# Replacements in a minibinder against an EthD family reductase

The target was an EthD family reductase from Shimazuella, or possibly one domain of it.

Target sequence: MYKLLILFKKPENEEEFEHFYYEEFIPLAVNIDGLERMELTKIKPPFGIARDIPSPFDLQIEFYFQTKQTFQFFINESELGQEFQEKLSSYTAPIYTLAWGQTEVISKSEIVARYNEHLIRSSSQ

Starting binder: GQRHDGDFDLFFLLDALQKGQLIDNSASISLDKGVRVDVVVDPDRGIIRIRVNDKTFVYDENDPDFSWAQIIRDVFDAVRAAKAALAQ

Predicted starting complex, target first:
């Protein structure tokens, strides 16, 4: 599964950002072909002593695409990908960061299995 | 300049360009075996040159009609057109 990650810094005007989010961003996301899901994470400052240190990021949005092809189409040639970039460019260019990657989900049982395989290889010495 | 082959880079190329983050003021990507996008910036003159295969765009940041939305639109249109031409 392929993922587009969008990290927003804290906006200067939260009401304007919420308006952008519900009126421009979400309506585009609803129509993205091949979008499996969106995950939204509100990023909180570190718990405890360092509450006065501002978080560099306020909101993380992740778009998950089922296939490499639907992801490539969205970010390289789709009209919706173009429109999405235009809206980010016009409103939020200084306050967001983009990244992408291939996502692997690793269950706990799979973590245990990979660790046990590592131990076996290490003990063959 | 930066070079990337066959990756998901158009979105990120245009984002880096807009933010003034291109190393050596240039970059080149391959989106498909036959579609290439090349960008060169002259920051002293405020000129941005973008080539999609054999189609070239020149933008002047000092132009009163200068628009990042227009650049994004032009480049995506050119990529779609280049893909269509290669399919013939």
């Amino acid at each position: 599964m392929y993922k587009l990650l969008i990290l927003f810094k804290k906006p200067e005007n939260e009401e304007e950002f919420e308006h952008f989010y519900y009126e421009e961003f979400i309506p585009l996301a609803v129509n993205i072909d091949g979008l499996e899901r969106m995950e939204l994470t509100k990023i909180k400052p570190p718990f405890g002593i360092a509450r006065d240190i501002p978080s560099p990021f306020d909101l993380q949005i992740e778009f998950y695409f089922q296939t490499k092809q639907t992801f490539q189409f969205f970010i390289n040639e789709s009209e919706l990908g173009q429109e999405f970039q235009e809206k980010l460019s016009s409103y939020t260019a200084p306050i967001y960061t983009l990244a992408w990657g291939q996502t692997e989900v690793i269950s706990k049982s799979e973590i245990v299995a990979r660790y046990n395989e590592h131990l076996i290889r290490s003990s063959s010495q | 300049g930066q070079r990337h082959d066959g990756d998901f880079d158009l979105f990120f190329l245009l984002d880096a360009l807009q933010k003034g983050q291109l190393i050596d003021n240039s970059a080149s990507i391959s989106l498909d075996k036959g579609v290439r996008v090349d960008v060169v910036v002259d920051p002293d003159r405020g000129i941005i040159r973008i080539r999609v295969n054999d189609k070239t765009f020149v933008y002047d940041e000092n132009d009163p009609d200068f628009s990042w939305a227009q650049i994004i639109r032009d480049v995506f249109d050119a990529v779609r057109a280049a893909k269509a031409a290669l399919a013939q």

All structures and effects on binding described here were predicted by computer, and none was measured.

## The binder's second helix

The first mutant carried A69W, in the binder's second helix, where the small alanine rested against target Glu86. Predicted affinity was lower than for the reference, meaning the best design so far, here the starting binder. The mutant could not be placed reliably on the target, perhaps because tryptophan needed more room than the site offered.

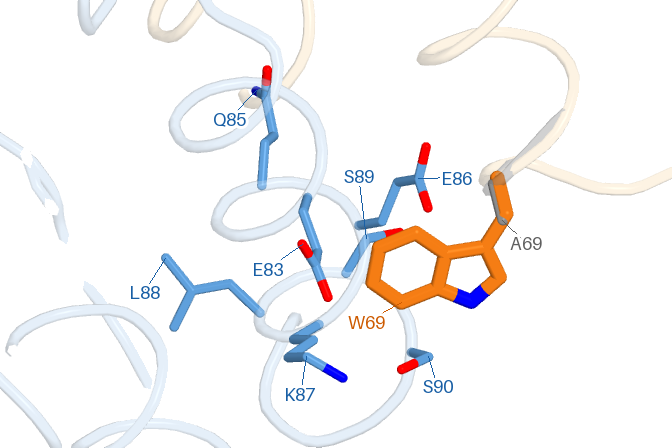
A69W laid onto the reference pose near target Gln85, Glu86 and Ser89, with the old side chain gray, the new one orange and target residues blue. Each close-up shows one of several predicted models, with close polar atoms joined by dashes; a bond that most other predictions lack is treated as absent in the text.

Further along that helix, F76L replaced a ring that lay against target Ile75, Asn76, Glu77, Gly81 and Gln82. This mutant was expected to be a weaker binder. Its position on the target was uncertain. Leucine is also hydrophobic, but it probably covered this stretch less well than a broad, flat ring.

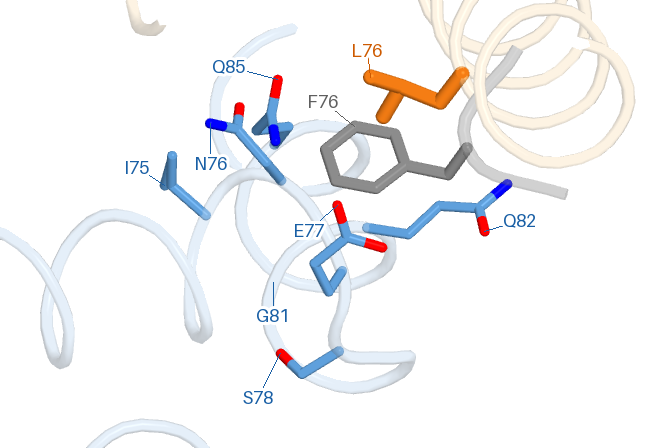
F76L beside target Ile75, Asn76, Glu77, Gly81 and Gln82.

## The nonpolar face of the first helix and the helix beside it

F12M changed a phenylalanine of the binder's first helix that sat on Leu4, Leu98, Ala99 and Trp100, in the target's strands. It came out behind in the prediction. No dependable binding geometry emerged, suggesting that a flexible chain was a poor substitute for a rigid ring on this nonpolar patch.

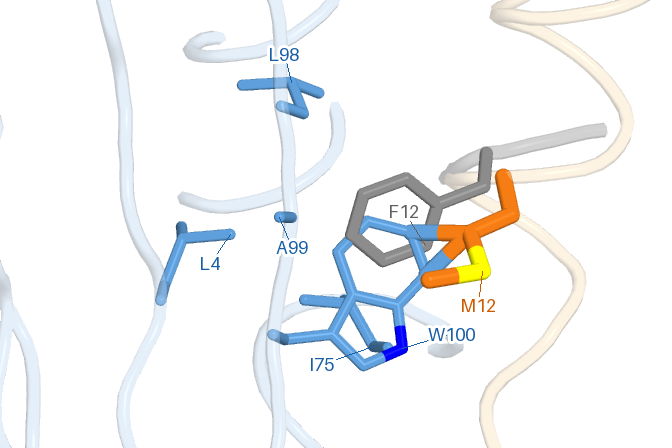
F12M with target Leu4, Leu98, Ala99 and Trp100.

F11M made the same exchange one position earlier. Binder Phe11 touched target Ile75, Phe84, Gln85 and Leu98, and its backbone formed hydrogen bonds with Ile75 and Gln85. Predicted affinity was much higher, and this mutant became the reference. Met11 kept all these interactions and also reached target Gly81. A slender, bendable side chain may have fitted between the target's helices and strands better than a ring.

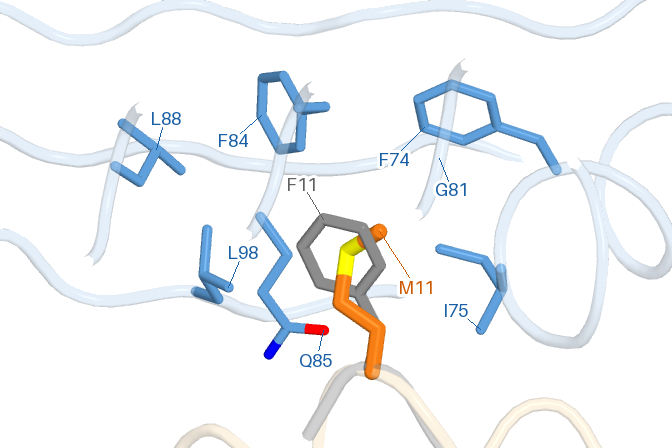
F11M among target Ile75, Gly81, Phe84, Gln85 and Leu98.

In the second helix, D77A removed an aspartate that only grazed target Gln82. The replacement was predicted to be advantageous and joined Met11 in the reference. Ala77 made just as little contact, so the contacts did not explain the gain. Alanine favors helices, and losing a negative charge near target Glu77 and Glu79 may also have helped.

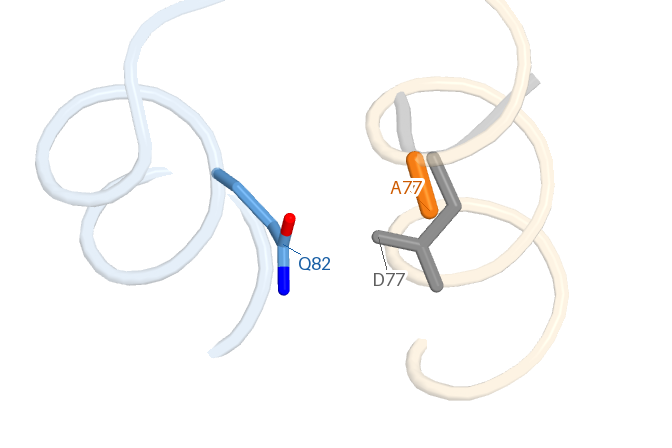
D77A near target Gln82.

The next mutant combined M11Y and R73T. Binder Met11 was nestled among target Phe74, Ile75, Gly81, Phe84, Gln85 and Leu98, while binder Arg73 formed a salt bridge with target Glu86. The pair was predicted to weaken binding greatly. The modelled complex was too uncertain to read. Tyrosine may have been too bulky and polar for the pocket, and threonine could not supply a positive charge, but their effects could not be separated.

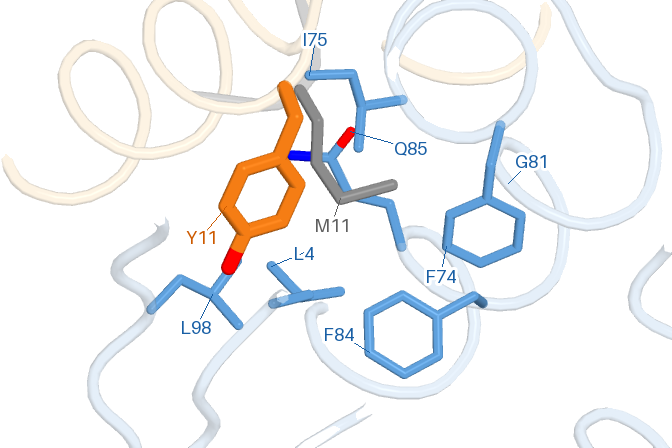
M11Y laid onto the reference pose among target Phe74, Ile75, Phe84, Gln85 and Leu98.

F12G removed the side chain of binder Phe12, which in this reference touched target Ile75 as well as Leu4, Leu98, Ala99 and Trp100. Predicted affinity was far lower. Gly12 retained only a faint contact with target Trp100. As with methionine here, losing the ring was the likely problem, and glycine may also have loosened the helix.

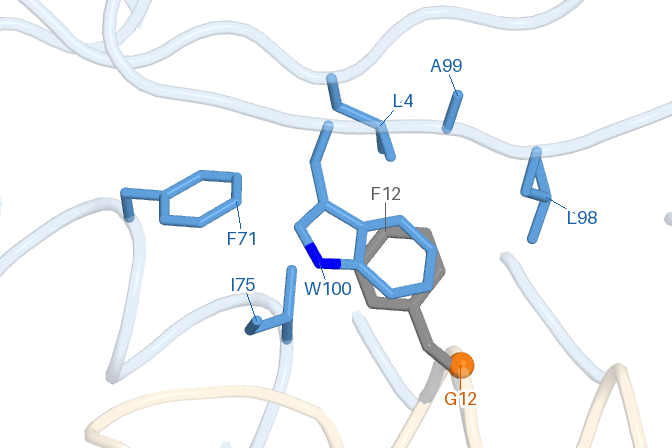
F12G with target Leu4, Ile75, Leu98, Ala99 and Trp100.

## Around target Ile75 and the Glu77 loop

V79L and R80H altered neighbors in the binder's second helix. Val79 just brushed target Asn76 and Glu77. Arg80 lay against target Glu77 and Glu79 and made hydrogen bonds to the Glu77 backbone and to Gln82. The double mutant came out far behind in the prediction. It had no well-defined placement, and this comparison alone could not show which replacement was responsible.

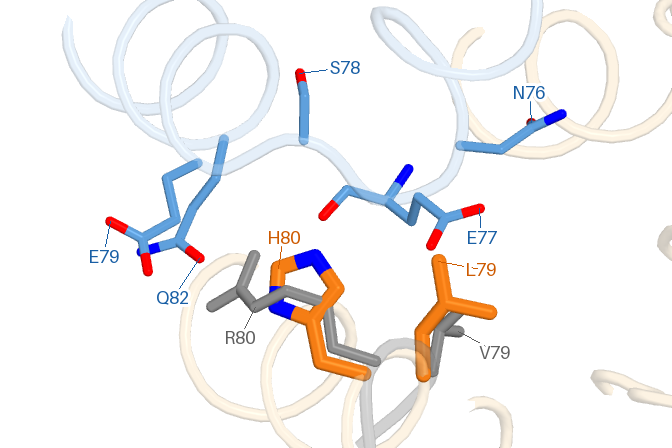
V79L and R80H laid onto the reference pose near target Asn76, Glu77, Glu79 and Gln82.

D9N neutralized an aspartate that touched target Ile75 from the loop before the binder's first helix. It was predicted to be tolerated, with about the same affinity, and the reference stayed as it was. Asn9 kept the contact with target Ile75, although binder Phe12 lost its own. The charge at position 9 seemed to matter little in this setting.

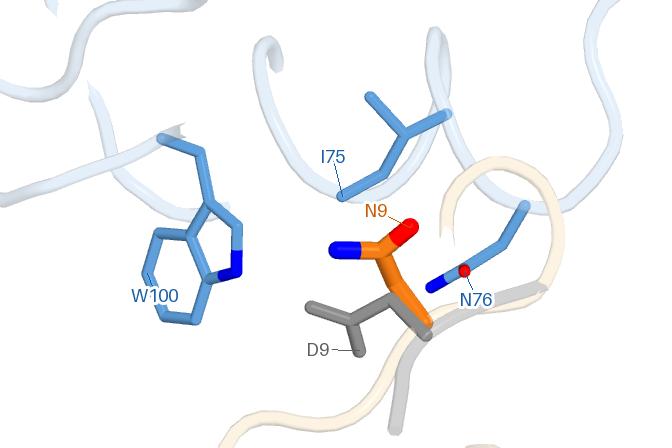
D9N near target Ile75, Asn76 and Trp100.

R80H was then tested alone, again replacing the arginine that bridged the target's Glu77 backbone and Gln82. The mutant was expected to be a much weaker binder. It too lacked a reliable bound position, so this replacement could account for the earlier double mutant without any contribution from V79L. Histidine, shorter and mostly uncharged, probably could not reproduce arginine's reach or its attraction to this acidic region.

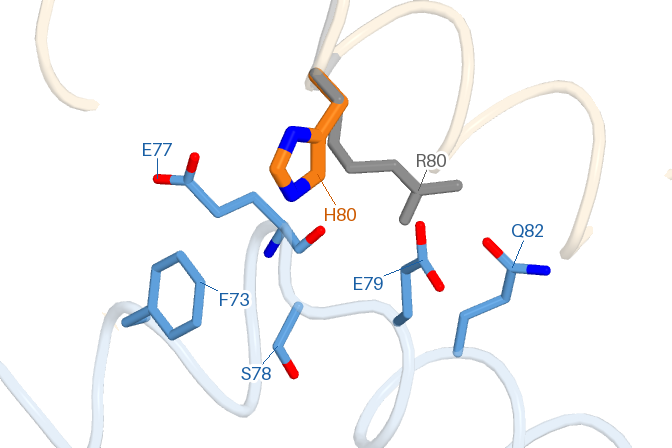
R80H laid onto the reference pose near target Glu77, Glu79 and Gln82.

D9N returned together with L31D. Binder Asp9 touched target Ile75, and Leu31, in the binder's first strand, leaned on target Asn76. The combination was predicted to strengthen binding, and both replacements entered the reference. Asn9 now touched target Trp100 as well, while Asp31 made no lasting contact. Elsewhere, binder Phe8 gained packing and a backbone hydrogen bond with target Asn76, and binder Arg80 gained a salt bridge with target Glu79. Since D9N alone had changed little, the gain appeared to need L31D, by itself or together with Asn9. Removing the leucine may have let the binder's loop settle against target Asn76.

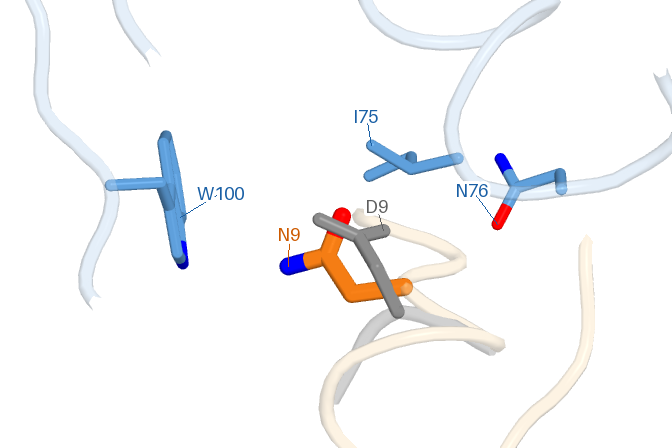
D9N, from the mutant that also carried L31D, near target Ile75, Asn76 and Trp100.

V79G took away a binder side chain that made only glancing contact with target Asn76. The replacement was predicted to be highly damaging. No trustworthy complex was obtained, and so slight a contact hardly explained the loss. Glycine may have destabilized the second helix or left a gap in the binder's own packing.

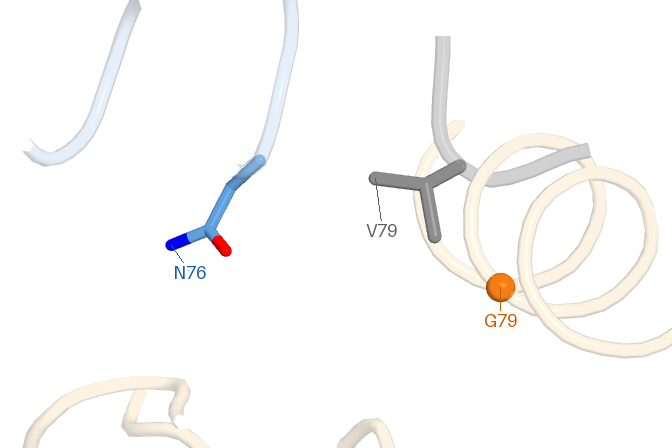
V79G near target Asn76.

## Aromatic contacts and the polar rim

D7L was paired with F76Y. Asp7, in the binder's loop, skimmed target Lys68 and Trp100, and binder Phe76 still covered target Ile75 through Glu77, Gly81 and Gln82. Predicted affinity fell sharply. The mutant's placement was unresolved. Tyrosine's hydroxyl may have crowded a close-fitting site, but the exchange of a charged loop residue for leucine could also have been responsible.

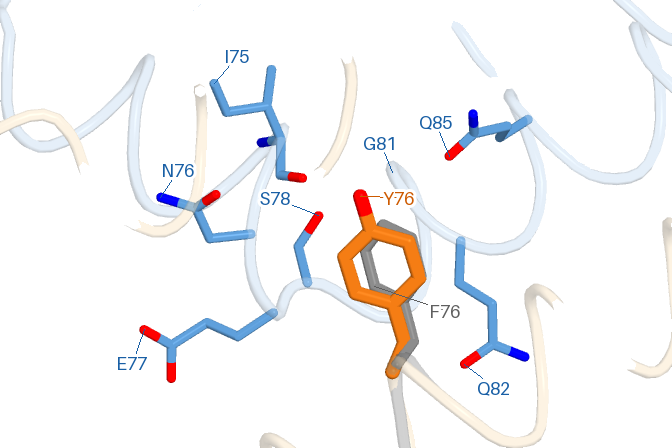
F76Y laid onto the reference pose beside target Ile75, Asn76, Glu77, Gly81 and Gln82.

R73K replaced the binder arginine that lay against target Glu86 and formed a salt bridge with it. The mutant came out about level in the prediction and was not carried forward. Lys73 touched target Gln82 instead, and the salt bridge was gone. That particular pairing therefore seemed dispensable, at least while a long, positive side chain remained.

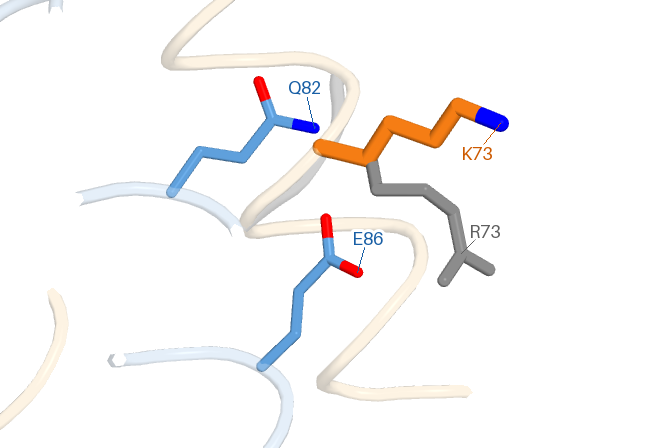
R73K near target Gln82 and Glu86.

F8T changed the binder loop residue that rested on target Asn76 and bonded to it through the backbone. It was predicted to weaken binding severely. The binder's position became uncertain. Threonine has the same backbone hydrogen-bonding groups, so the large ring probably mattered, either for packing or for holding the loop in shape.

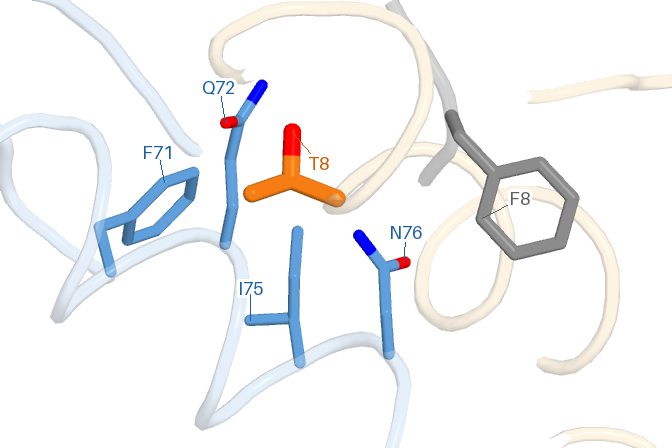
F8T laid onto the reference pose near target Phe71, Gln72, Ile75 and Asn76.

F12V and K19M came together in the first helix. Binder Phe12 covered the nonpolar patch around target Leu98 and Trp100, while binder Lys19 lay on target Tyr96 and donated a hydrogen bond to its backbone. A much weaker binder was expected. There was no reliable structure to inspect. Valine's small size fitted the earlier losses at position 12, but methionine could not donate lysine's hydrogen bond, so either change may have contributed.

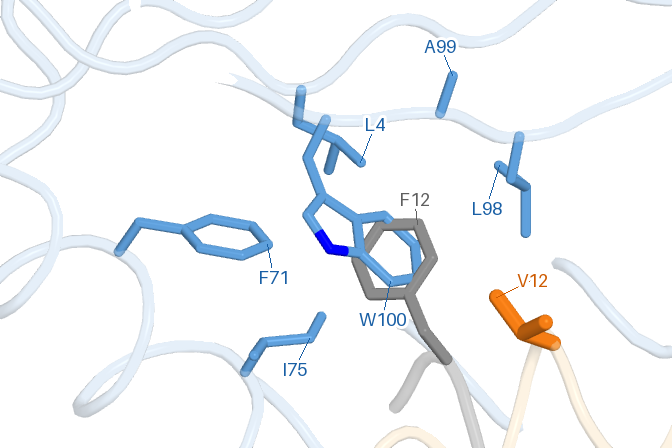
F12V with target Leu4, Ile75, Leu98, Ala99 and Trp100.

Q18R and F76Q changed one residue in each binder helix. Gln18 touched target Ser89, and Phe76 spanned the stretch from target Ile75 to Gln82. This mutant came out far behind in the prediction. It could not be positioned with confidence. Losing the ring plausibly hurt, as it had with leucine at position 76, though the effect of Arg18 was never isolated.

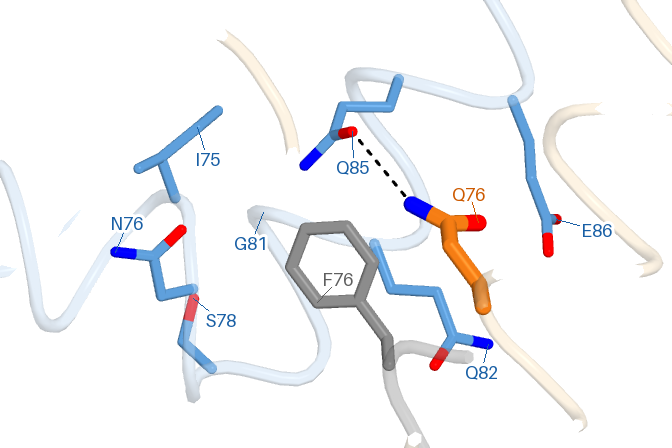
F76Q beside target Ile75, Asn76, Gly81 and Gln82.

## The interface as a whole

The best design carried D9N, F11M, L31D and D77A. Its predicted affinity was far higher than that of the starting binder, and its interface was modelled with confidence.

Final binder: GQRHDGDFNLMFLLDALQKGQLIDNSASISDDKGVRVDVVVDPDRGIIRIRVNDKTFVYDENDPDFSWAQIIRDVFAAVRAAKAALAQ

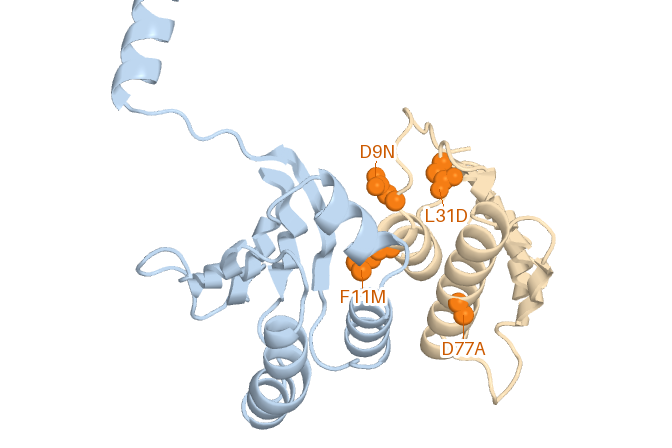
The whole final complex, with the target pale blue, the binder pale orange and the side chains that differ from the start as orange spheres.

The predictions favored a nonpolar center with distinct shapes at each binder position: flexible methionine at 11, between target Ile75, Phe84 and Leu98; phenylalanine at 12, over target Leu4, Leu98 and Trp100; and phenylalanine at 8 and 76, near target Asn76. Around this center, they favored arginine at binder position 80, facing target Glu77, Glu79 and Gln82, and accepted either arginine or lysine at 73. Alanine was preferred to aspartate at 77, and Asn9 with Asp31 was favored as a pair.

The changes to avoid, according to the predictions, were smaller or nonaromatic side chains at binder positions 8, 12 and 76, tryptophan at 69, histidine at 80, and glycine at 79, even though that position lay at the very edge of the interface.